# Mutating a nanobody against a carrier domain-containing protein

The target was a carrier domain-containing protein from Streptomycetaceae.

Target sequence: MPVTAYPGLVAFIADKAEIPIEEVDPERTLEDLSLDSLTLIEIALYIQRAYGIEVPEGDLVLGQKLSEWAAYLDERSGR

Starting nanobody (both chains are numbered sequentially): QVQLVESGGGLVQAGGSLRLSCAASGFTISNSDSHWYRQAPGKEREWVAAIFGSRGSTHYADSVKGRFTISRDNAKNTVYLQMNSLKPEDTAVYYCNVDKELGPGEYESYWGQGTQVTVSS

Modelled complex:
């Protein structure tokens, strides 16, 4: 359940994509949701302020599945 | 100085309703992202609901969807959480959180002190 461990982040992504939160599928990418690199930066900043996790440039990219984002966060959060 | 003050918590029987308020001072909450979180004893803090940006689009955790409503009154600089059909598992301290944009890519997160909600069976 990696993506569901970050419901605030999922809600933020859903808001940026203008879709229901239920349609944020872990097997999809930001690219699949038609989000761009500016939004990637906004998401990285959200992660920093919501979870205290710094996301260096290039560690997360538009083409990664959302489940991979959650795994990245799990590794760095110690949750 | 920036301050967020929650109110409206209390003791209520299951099936009842409460409305929480989060009054902001020292900055304007319009266009900000606002959240409600809750924390039950011995559990991690749980995200409950958010109202994002100037559009005021709203999102909810599955556990509260259909029962809780987040809203914002910009004239009163206040965020609300209307809680209906309350259950004992909703018992928690509820926290208001607002992200204030200080500039491009720069944010500051503010938290209230929390308000206790206790739902008895």
């Amino acid at each position: 359940m990696p993506v569901t461990a970050y419901p605030g982040l999922v809600a933020f992504i859903a808001d940026k994509a203008e879709i229901p939160i239920e349609e944020v599928d872990p097997e999809r990418t930001l690219e699949d949701l038609s989000l761009d690199s500016l939004t990637l930066i906004e998401i990285a900043l959200y992660i920093q302020r919501a979870y205290g996790i710094e996301v260096p440039e290039g560690d997360l990219v538009l083409g990664q599945k959302l489940s991979e984002w959650a795994a990245y966060l799990d590794e760095r959060s110690g949750r | 100085q920036v301050q967020l003050v929650e109110s409206g918590g209390g003791l209520v029987q299951a099936g009842g309703s409460l409305r929480l308020s989060c009054a902001a001072s020292g900055f304007t909450i319009s266009n900000s992202d606002s959240h409600w979180y809750r924390q039950a004893p011995g559990k991690e803090r749980e995200w409950v609901a958010a109202i994002f940006g100037s559009r005021g689009s709203t999102h909810y955790a599955d556990s509260v969807k259909g029962r809780f409503t987040i809203s914002r009154d910009n004239a009163k600089n206040t965020v609300y959480l209307q809680m209906n059909s309350l259950k004992p598992e909703d018992t928690a301290v509820y926290y208001c959180n607002v992200d204030k944009e200080l500039g491009p890519g720069e944010y500051e997160s503010y938290w209230g002190q929390g308000t206790q909600v206790t739902v008895s069976s």

Every structure and binding outcome described here came from computation, not from experimental measurement.

## 1. Variant F52R

With F52R made, recognition of the target was predicted to deteriorate sharply. In the starting design, Phe52 of the nanobody's CDR2 lay against the target's Ala11, Phe12 and Asp15. Arginine might seem a good partner for that aspartate, but the variant could not be placed reliably on the target. A flexible, charged side chain was probably a poor substitute for a ring covering mostly nonpolar surface. The starting design remained the incumbent, the best design so far.

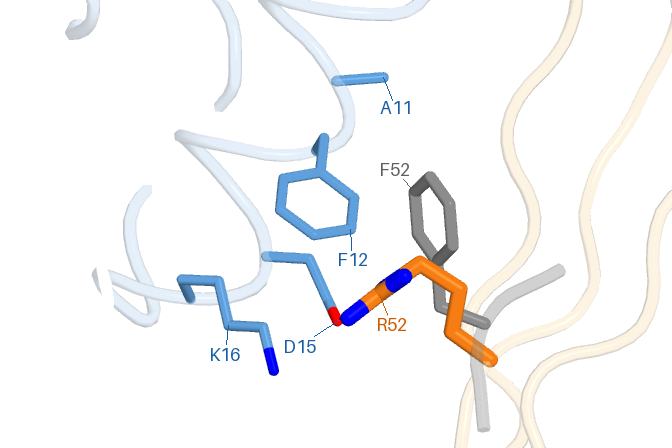
F52R beside the target's Ala11, Phe12, Asp15 and Lys16, with the old side chain gray, the new one orange and target residues blue. The close-ups each come from a single predicted structure, whose polar contacts are dashed; the text follows the consensus of the predictions, so the two can differ.

## 2. Variant F52I, R55Q

Grafting F52I and R55Q onto the incumbent greatly loosened its predicted grip. Isoleucine kept position 52 hydrophobic but lacked the flat face of a ring. Glutamine removed the charge with which Arg55, also in CDR2, had formed salt bridges to the target's Asp15 and Glu18. No dependable binding arrangement emerged, and either loss could have been responsible. Both mutations were discarded.

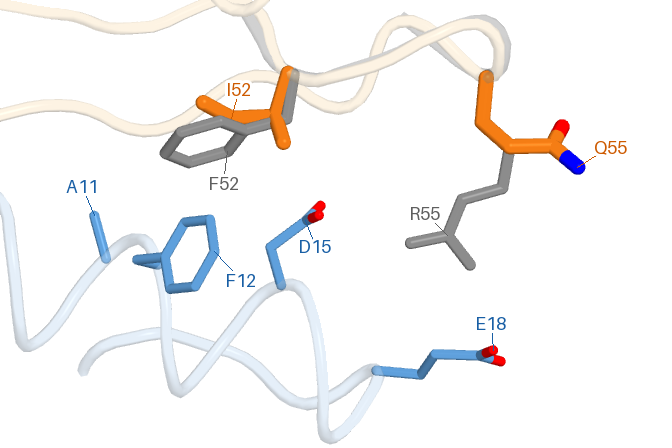
F52I and R55Q laid onto the earlier design's pose, near the target's Ala11, Phe12, Asp15 and Glu18.

## 3. Variant G105R

The binder bearing G105R was predicted to stick better than the incumbent. Gly105 in CDR3 had only grazed the target's Leu45, whereas arginine rested on both Ile41 and Leu45. Arginine has a hydrocarbon stem beneath its charged tip, and this probably supplied packing that glycine could not. The gain came even though Asp33 in CDR1 lost its salt bridge to the target's Arg49. This variant became the incumbent.

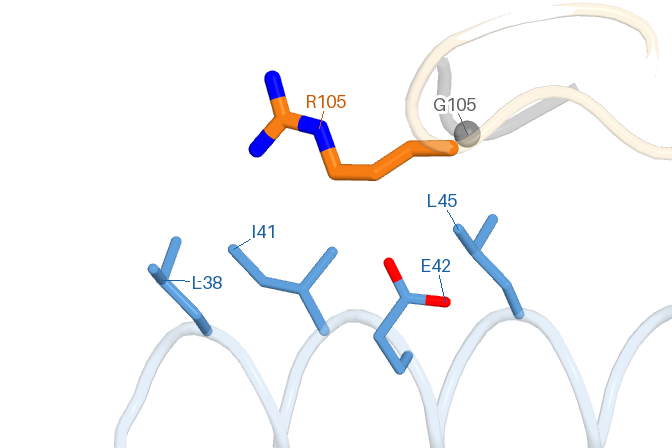
G105R with the target's Leu38, Ile41, Glu42 and Leu45.

## 4. Variant F52M, S57F, D99E, R105V

Put simply, F52M, S57F, D99E and R105V together made the modelled binding much weaker. In CDR2, methionine replaced the ring at 52, and phenylalanine removed the Ser57 hydroxyl that had hydrogen bonded to the target's Asp15. In CDR3, glutamate lengthened Asp99, which had packed and formed a salt bridge with the target's Arg49, while valine shortened the reach of position 105. The complex was too uncertain to show which change mattered, and none was kept.

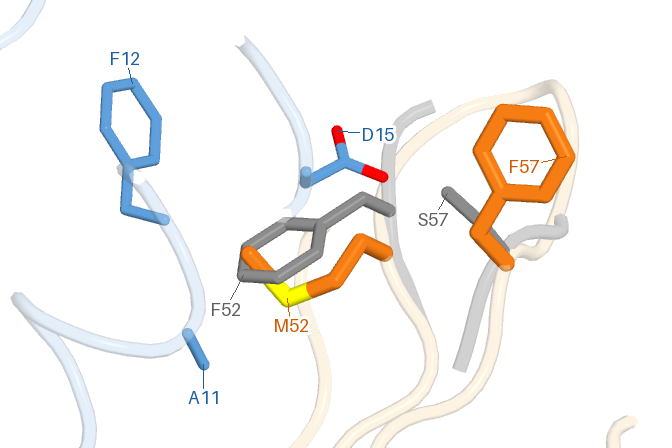
F52M and S57F near the target's Ala11, Phe12 and Asp15.

## 5. Variant H35W, R55N

H35W and R55N, when placed in the incumbent, seemed highly unfavorable to predicted binding. His35 in CDR1 had been lightly touching the target's Tyr46, and tryptophan may have been too bulky there. Asparagine, short and neutral, could not reproduce the salt bridges from Arg55 to the target's Asp15 and Glu18. Arg55 had also hydrogen bonded to the Asp15 backbone. With no trustworthy model of the complex, these explanations stayed tentative, and the pair was dropped.

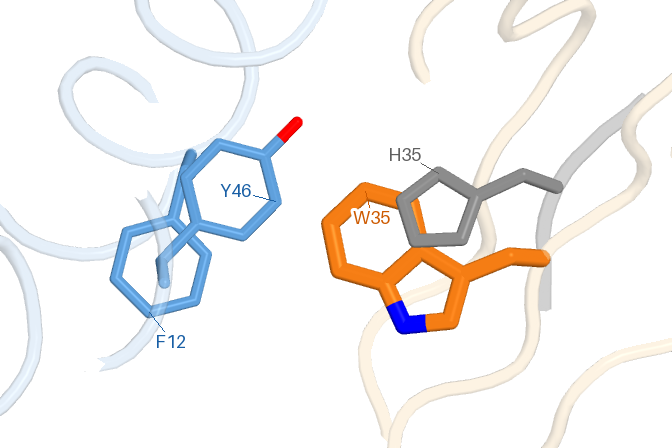
H35W beside the target's Phe12 and Tyr46.

## 6. Variant H59W

For H59W, the predicted call was little or no change in binding. His59 in CDR2 had packed against the target's Ala11 and Asp15 and hydrogen bonded to the latter. Tryptophan spread farther, onto Ala14 and Ile21, but gave up the hydrogen bond. Elsewhere, the nanobody's Asp33 regained its salt bridge with the target's Arg49. The gains and the loss may have roughly cancelled, and the incumbent stayed.

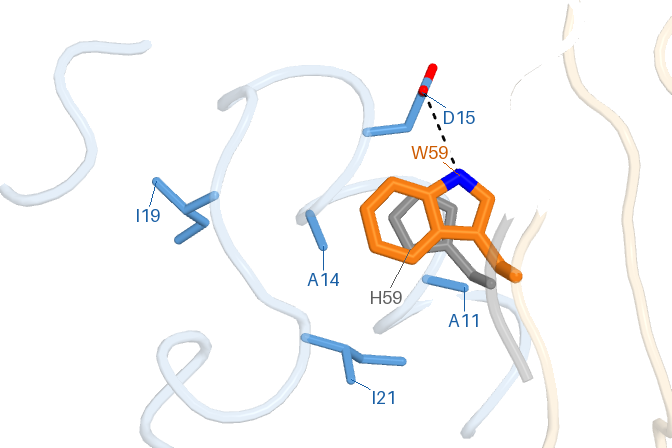
H59W among the target's Ala11, Ala14, Asp15, Ile19 and Ile21.

## 7. Variant H59K, D99N, R105L, Y107K

Once H59K, D99N, R105L and Y107K were made, computed recognition of the target deteriorated severely. Tyr107 in CDR3 had lain across the target's Leu45 and Arg49 while hydrogen bonding to Glu42. Lysine there put a positive charge near Arg49, just as asparagine at 99 removed the negative charge that had paired with it. That combination was a plausible cause, but position 59 also lost its ring and position 105 changed too. The variant found no convincing placement and was rejected.

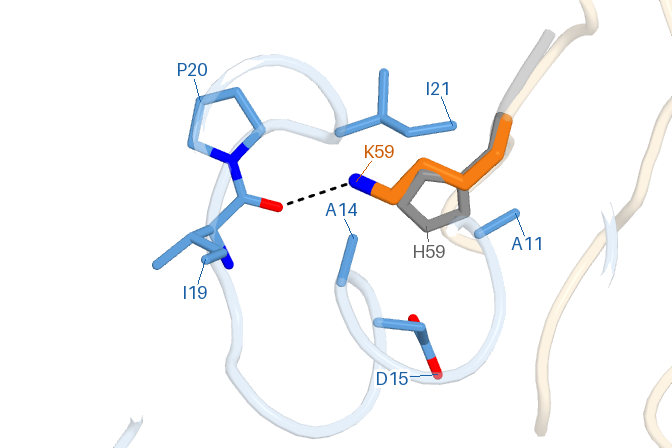
H59K with the target's Ala11, Ala14, Asp15, Ile19, Pro20 and Ile21.

## 8. Variant K100N, E101M, L102I, S109A

Adding K100N, E101M, L102I and S109A to the incumbent loosened its modelled grip. All lay in CDR3, where positions 100 to 102 made no lasting contact with the target before or after. Ala109 packed on the target's Arg49, which serine had only brushed. These contacts did not explain the decline, although a change in the loop's preferred shape was possible. The mutations were not carried forward.

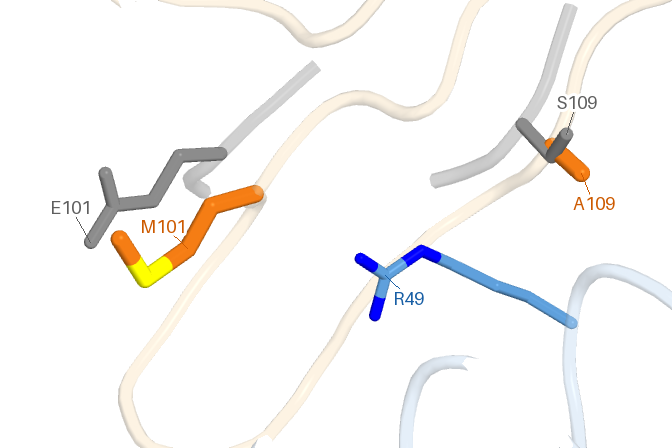
S109A and E101M shown with the target's Arg49.

## 9. Variant R55Y, Y107F

The binder bearing R55Y and Y107F was expected to stick far worse than the incumbent. Tyrosine at 55 removed the positive charge facing the target's Asp15 and Glu18. Phenylalanine at 107 kept the ring but lacked the hydroxyl for a hydrogen bond to the target's Glu42. Polar contacts were thus at stake in both CDR2 and CDR3, and the uncertain model could not separate their effects. The incumbent was retained.

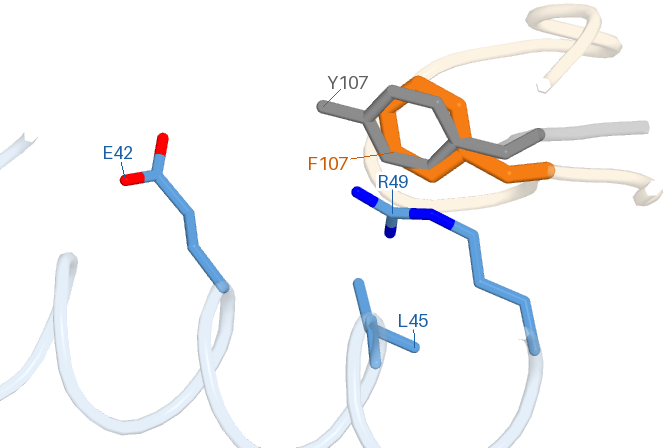
Y107F beside the target's Glu42, Leu45 and Arg49.

## 10. Variant S34A, R105G

In short, S34A and R105G made the nanobody stick much less tightly in the prediction. Position 34 in CDR1 had no persistent target contact as either serine or alanine. Restoring glycine at 105 gave up the packing on the target's Ile41 and left only a faint touch on Leu45. This agreed with variant 3 in suggesting that the site needed a side chain, though an indirect effect of S34A could not be excluded. Neither mutation was kept.

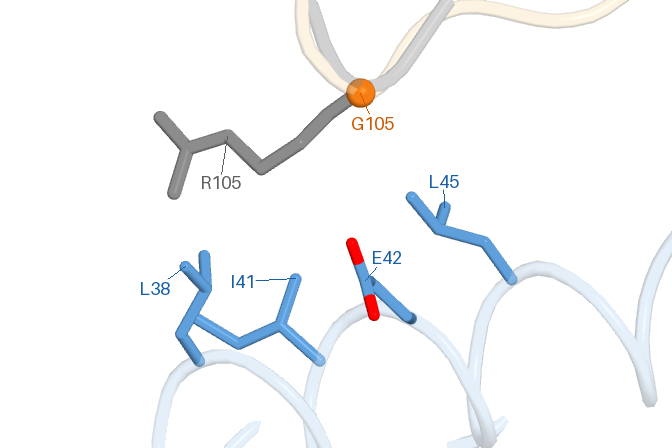
R105G facing the target's Leu38, Ile41, Glu42 and Leu45.

## 11. Variant H35Y, F52R, H59W, Y107W

The combination of H35Y, F52R, H59W and Y107W appeared strongly unfavorable to computed binding. No credible complex was obtained. F52R had done similar damage alone, whereas H59W had been tolerated, so losing the ring against the target's Ala11 and Phe12 was a likely contributor. The larger rings at 35 and 107, near the target's Tyr46 and Arg49 respectively, could not be judged separately. The set was discarded.

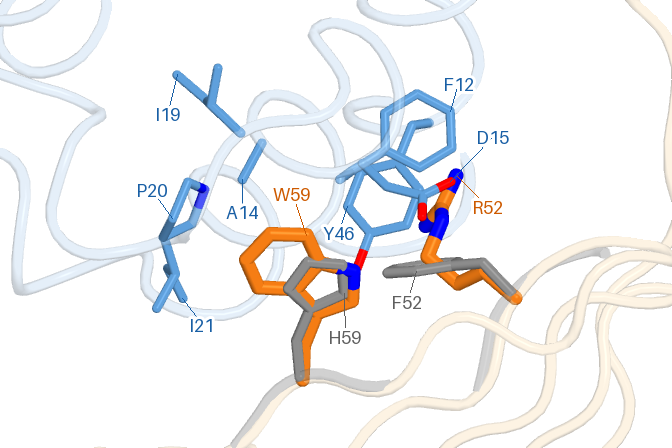
H59W and F52R laid onto the earlier design's pose, with the target's Phe12, Ala14, Asp15, Ile19, Pro20, Ile21 and Tyr46.

## 12. Variant S57K

S57K drew a prediction of reduced binding. Ser57 had hydrogen bonded to the target's Asp15, but lysine only skimmed Asp15 and Glu18. The nanobody's neighboring Arg55 also lost its salt bridge and backbone hydrogen bond to Asp15, and new packing of Arg105 on the target's Glu42 did not make up the difference. In this setting, another long, positive side chain seemed to disturb existing pairings without forming its own. The incumbent kept Ser57.

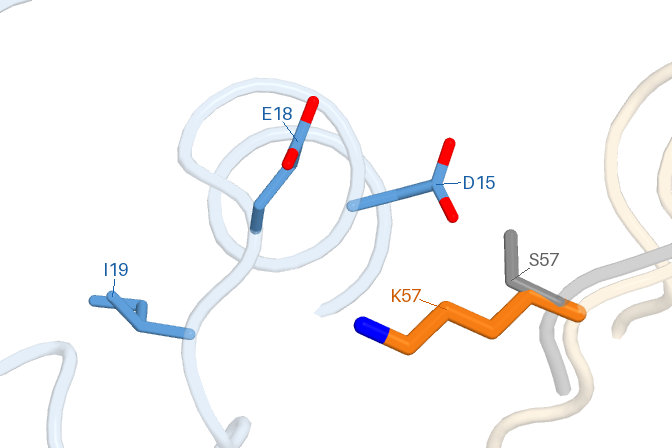
S57K near the target's Asp15, Glu18 and Ile19.

## 13. Variant R105M

With R105M in place, recognition of the target was expected to continue essentially unaltered. Arginine had packed on the target's Ile41 and Leu45, while methionine lay against Leu38, Glu42 and Leus45's side of the same helical patch. That a neutral side chain did about as well suggested that position 105 contributed through packing and did not need a charge. The incumbent was unchanged.

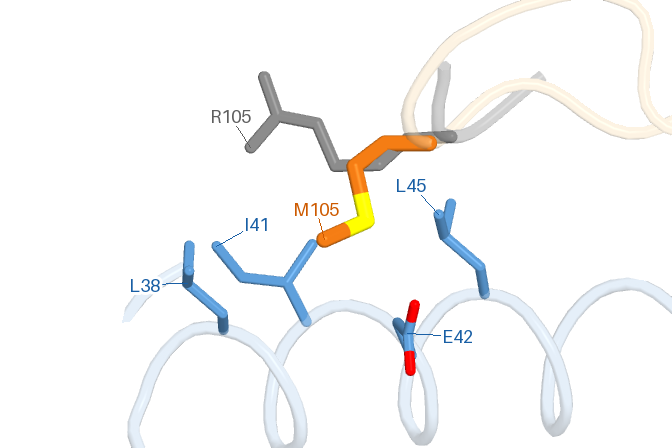
R105M with the target's Leu38, Ile41, Glu42 and Leu45.

## 14. Variant I29V, P104L, R105L, S109D

Grafting I29V, P104L, R105L and S109D onto the incumbent weakened its predicted hold. Position 29 in CDR1 and position 104 in CDR3 made no stable target contact with either side chain. Leu105 added the target's Leu38 to the packing on Ile41 and Leu45. However, Asp109 lost serine's light touch on the target's Arg49 and formed no salt bridge, and the nanobody's Asp99 stopped packing on that arginine. The disturbance around Arg49 may have outweighed any benefit of leucine, and the variant was set aside.

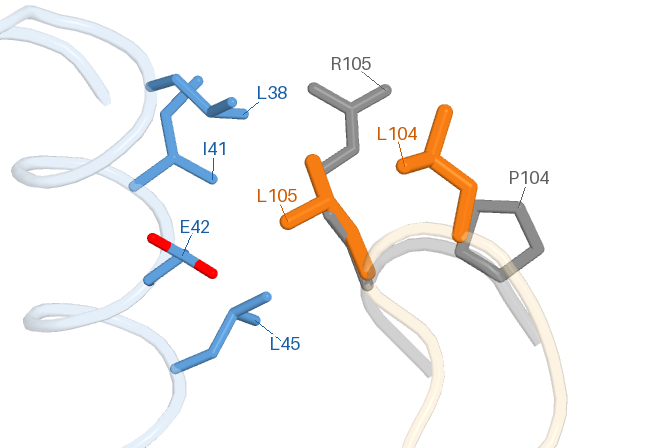
R105L and P104L by the target's Leu38, Ile41, Glu42 and Leu45.

## 15. Variant R55K, R105L

The binder bearing R55K and R105L was computed to stick better than the incumbent. Lys55 kept the salt bridge to the target's Glu18, though not arginine's bonds to Asp15. Leu105 again covered the target's Leu38, Ile41 and Leu45, a natural match of aliphatic side chains. That packing was a plausible source of the gain, but neither mutation was tested alone. Both passed into the new incumbent.

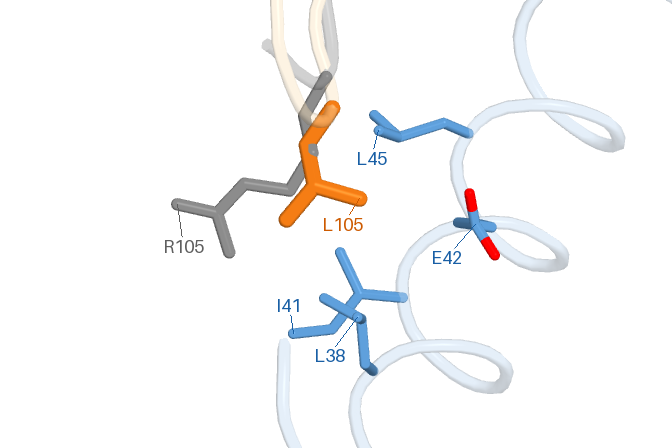
R105L against the target's Leu38, Ile41, Glu42 and Leu45.

## 16. Variant Y107D

Put plainly, Y107D made predicted binding far weaker. Aspartate packed on the target's Arg49 and formed a salt bridge with it, and the nanobody's Ser109 also settled against that arginine. Yet tyrosine's packing on the target's Leu45 and its hydrogen bond to Glu42 were gone. An extra charge pair apparently could not replace a broad ring lying across the helix, and nearby Glu42 may have repelled the new acid. Tyr107 stayed.

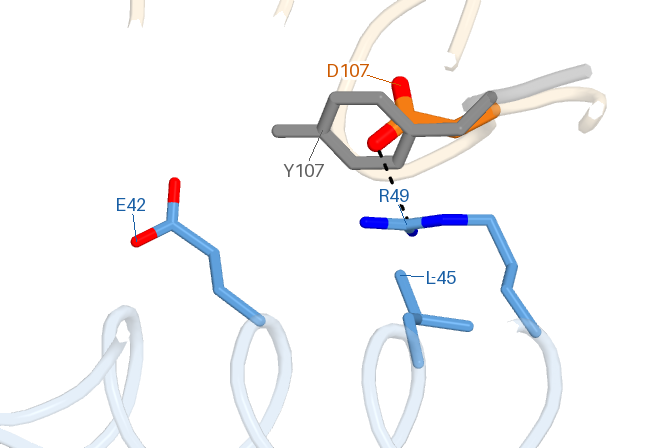
Y107D with the target's Glu42, Leu45 and Arg49.

## 17. Variant S57K, H59W, P104F, S109T

S57K, H59W, P104F and S109T, when placed in the incumbent, seemed favorable to modelled binding. Trp59 covered the target's Ala11, Ala14, Asp15 and Ile21, this time keeping a hydrogen bond to Asp15. Phe104 reached the target's Leu38, where proline had made no steady contact. Lys57 gave up serine's hydrogen bond and only grazed Asp15, Thr109 brushed Arg49 as serine had, and Tyr107 lost its hydrogen bond to Glu42.

The added aromatic packing may have outweighed the lost bonds, but no single mutation could be credited. On an earlier incumbent, H59W alone had been neutral and S57K alone harmful. All were carried forward together.

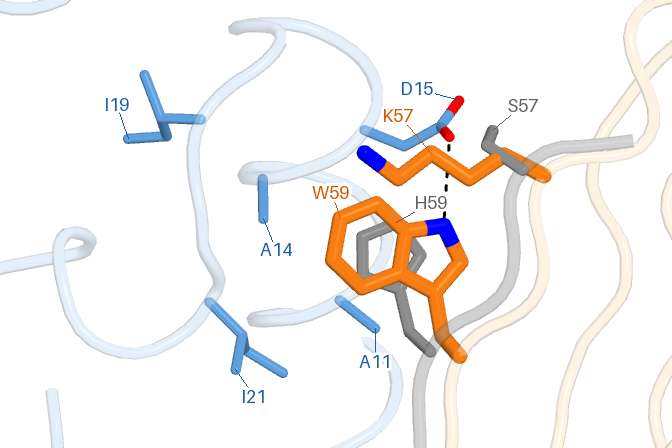
H59W and S57K near the target's Ala11, Ala14, Asp15, Ile19 and Ile21.

## What the predictions favored

Variant 17 was the best design overall, with a confidently modelled interface and far better predicted binding than the start. It differed from the starting nanobody by R55K, S57K, H59W, P104F, G105L and S109T.

Final sequence: QVQLVESGGGLVQAGGSLRLSCAASGFTISNSDSHWYRQAPGKEREWVAAIFGSKGKTWYADSVKGRFTISRDNAKNTVYLQMNSLKPEDTAVYYCNVDKELGFLEYETYWGQGTQVTVSS

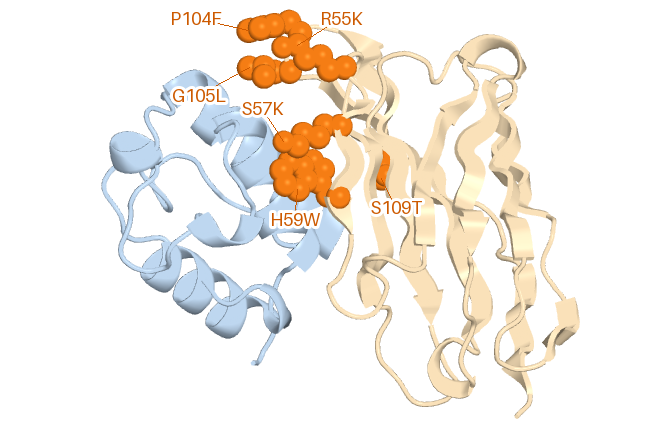
The whole final complex, with the target pale blue, the binder pale orange and side chains that differ from the start as orange spheres.

The predictions favored aromatic cover for the target's helical surface around Ala11. Framework Trp47, never mutated, lay on Pro7, Gly8 and Ala11. Phe52 covered Ala11, Phe12 and Asp15, and Trp59 extended to Ala14 and Ile21 while hydrogen bonding to Asp15, although histidine had also served there. A positive residue at 55 appeared preferable, but neutral replacements were tried only alongside other mutations, and Lys55 was not among the final model's main contacts.

On the target's stretch from Leu38 to Arg49, the predictions favored a substantial side chain with hydrocarbon surface at 105. In the final model, Leu105 packed on Leu38, Ile41 and Glu42, with Phe104 joining it on Leu38. His35 rested on Tyr46, Tyr107 spanned Leu45 and Arg49, and Asp99 supplied the negative partner for Arg49.

The clearest things to avoid were arginine at 52, glycine at 105 and aspartate at 107. Every variant that replaced Phe52 or Tyr107 fared far worse, though most carried other mutations too. Overall, the predictions favored preserving these rings and extending nonpolar packing over trading them for additional charges.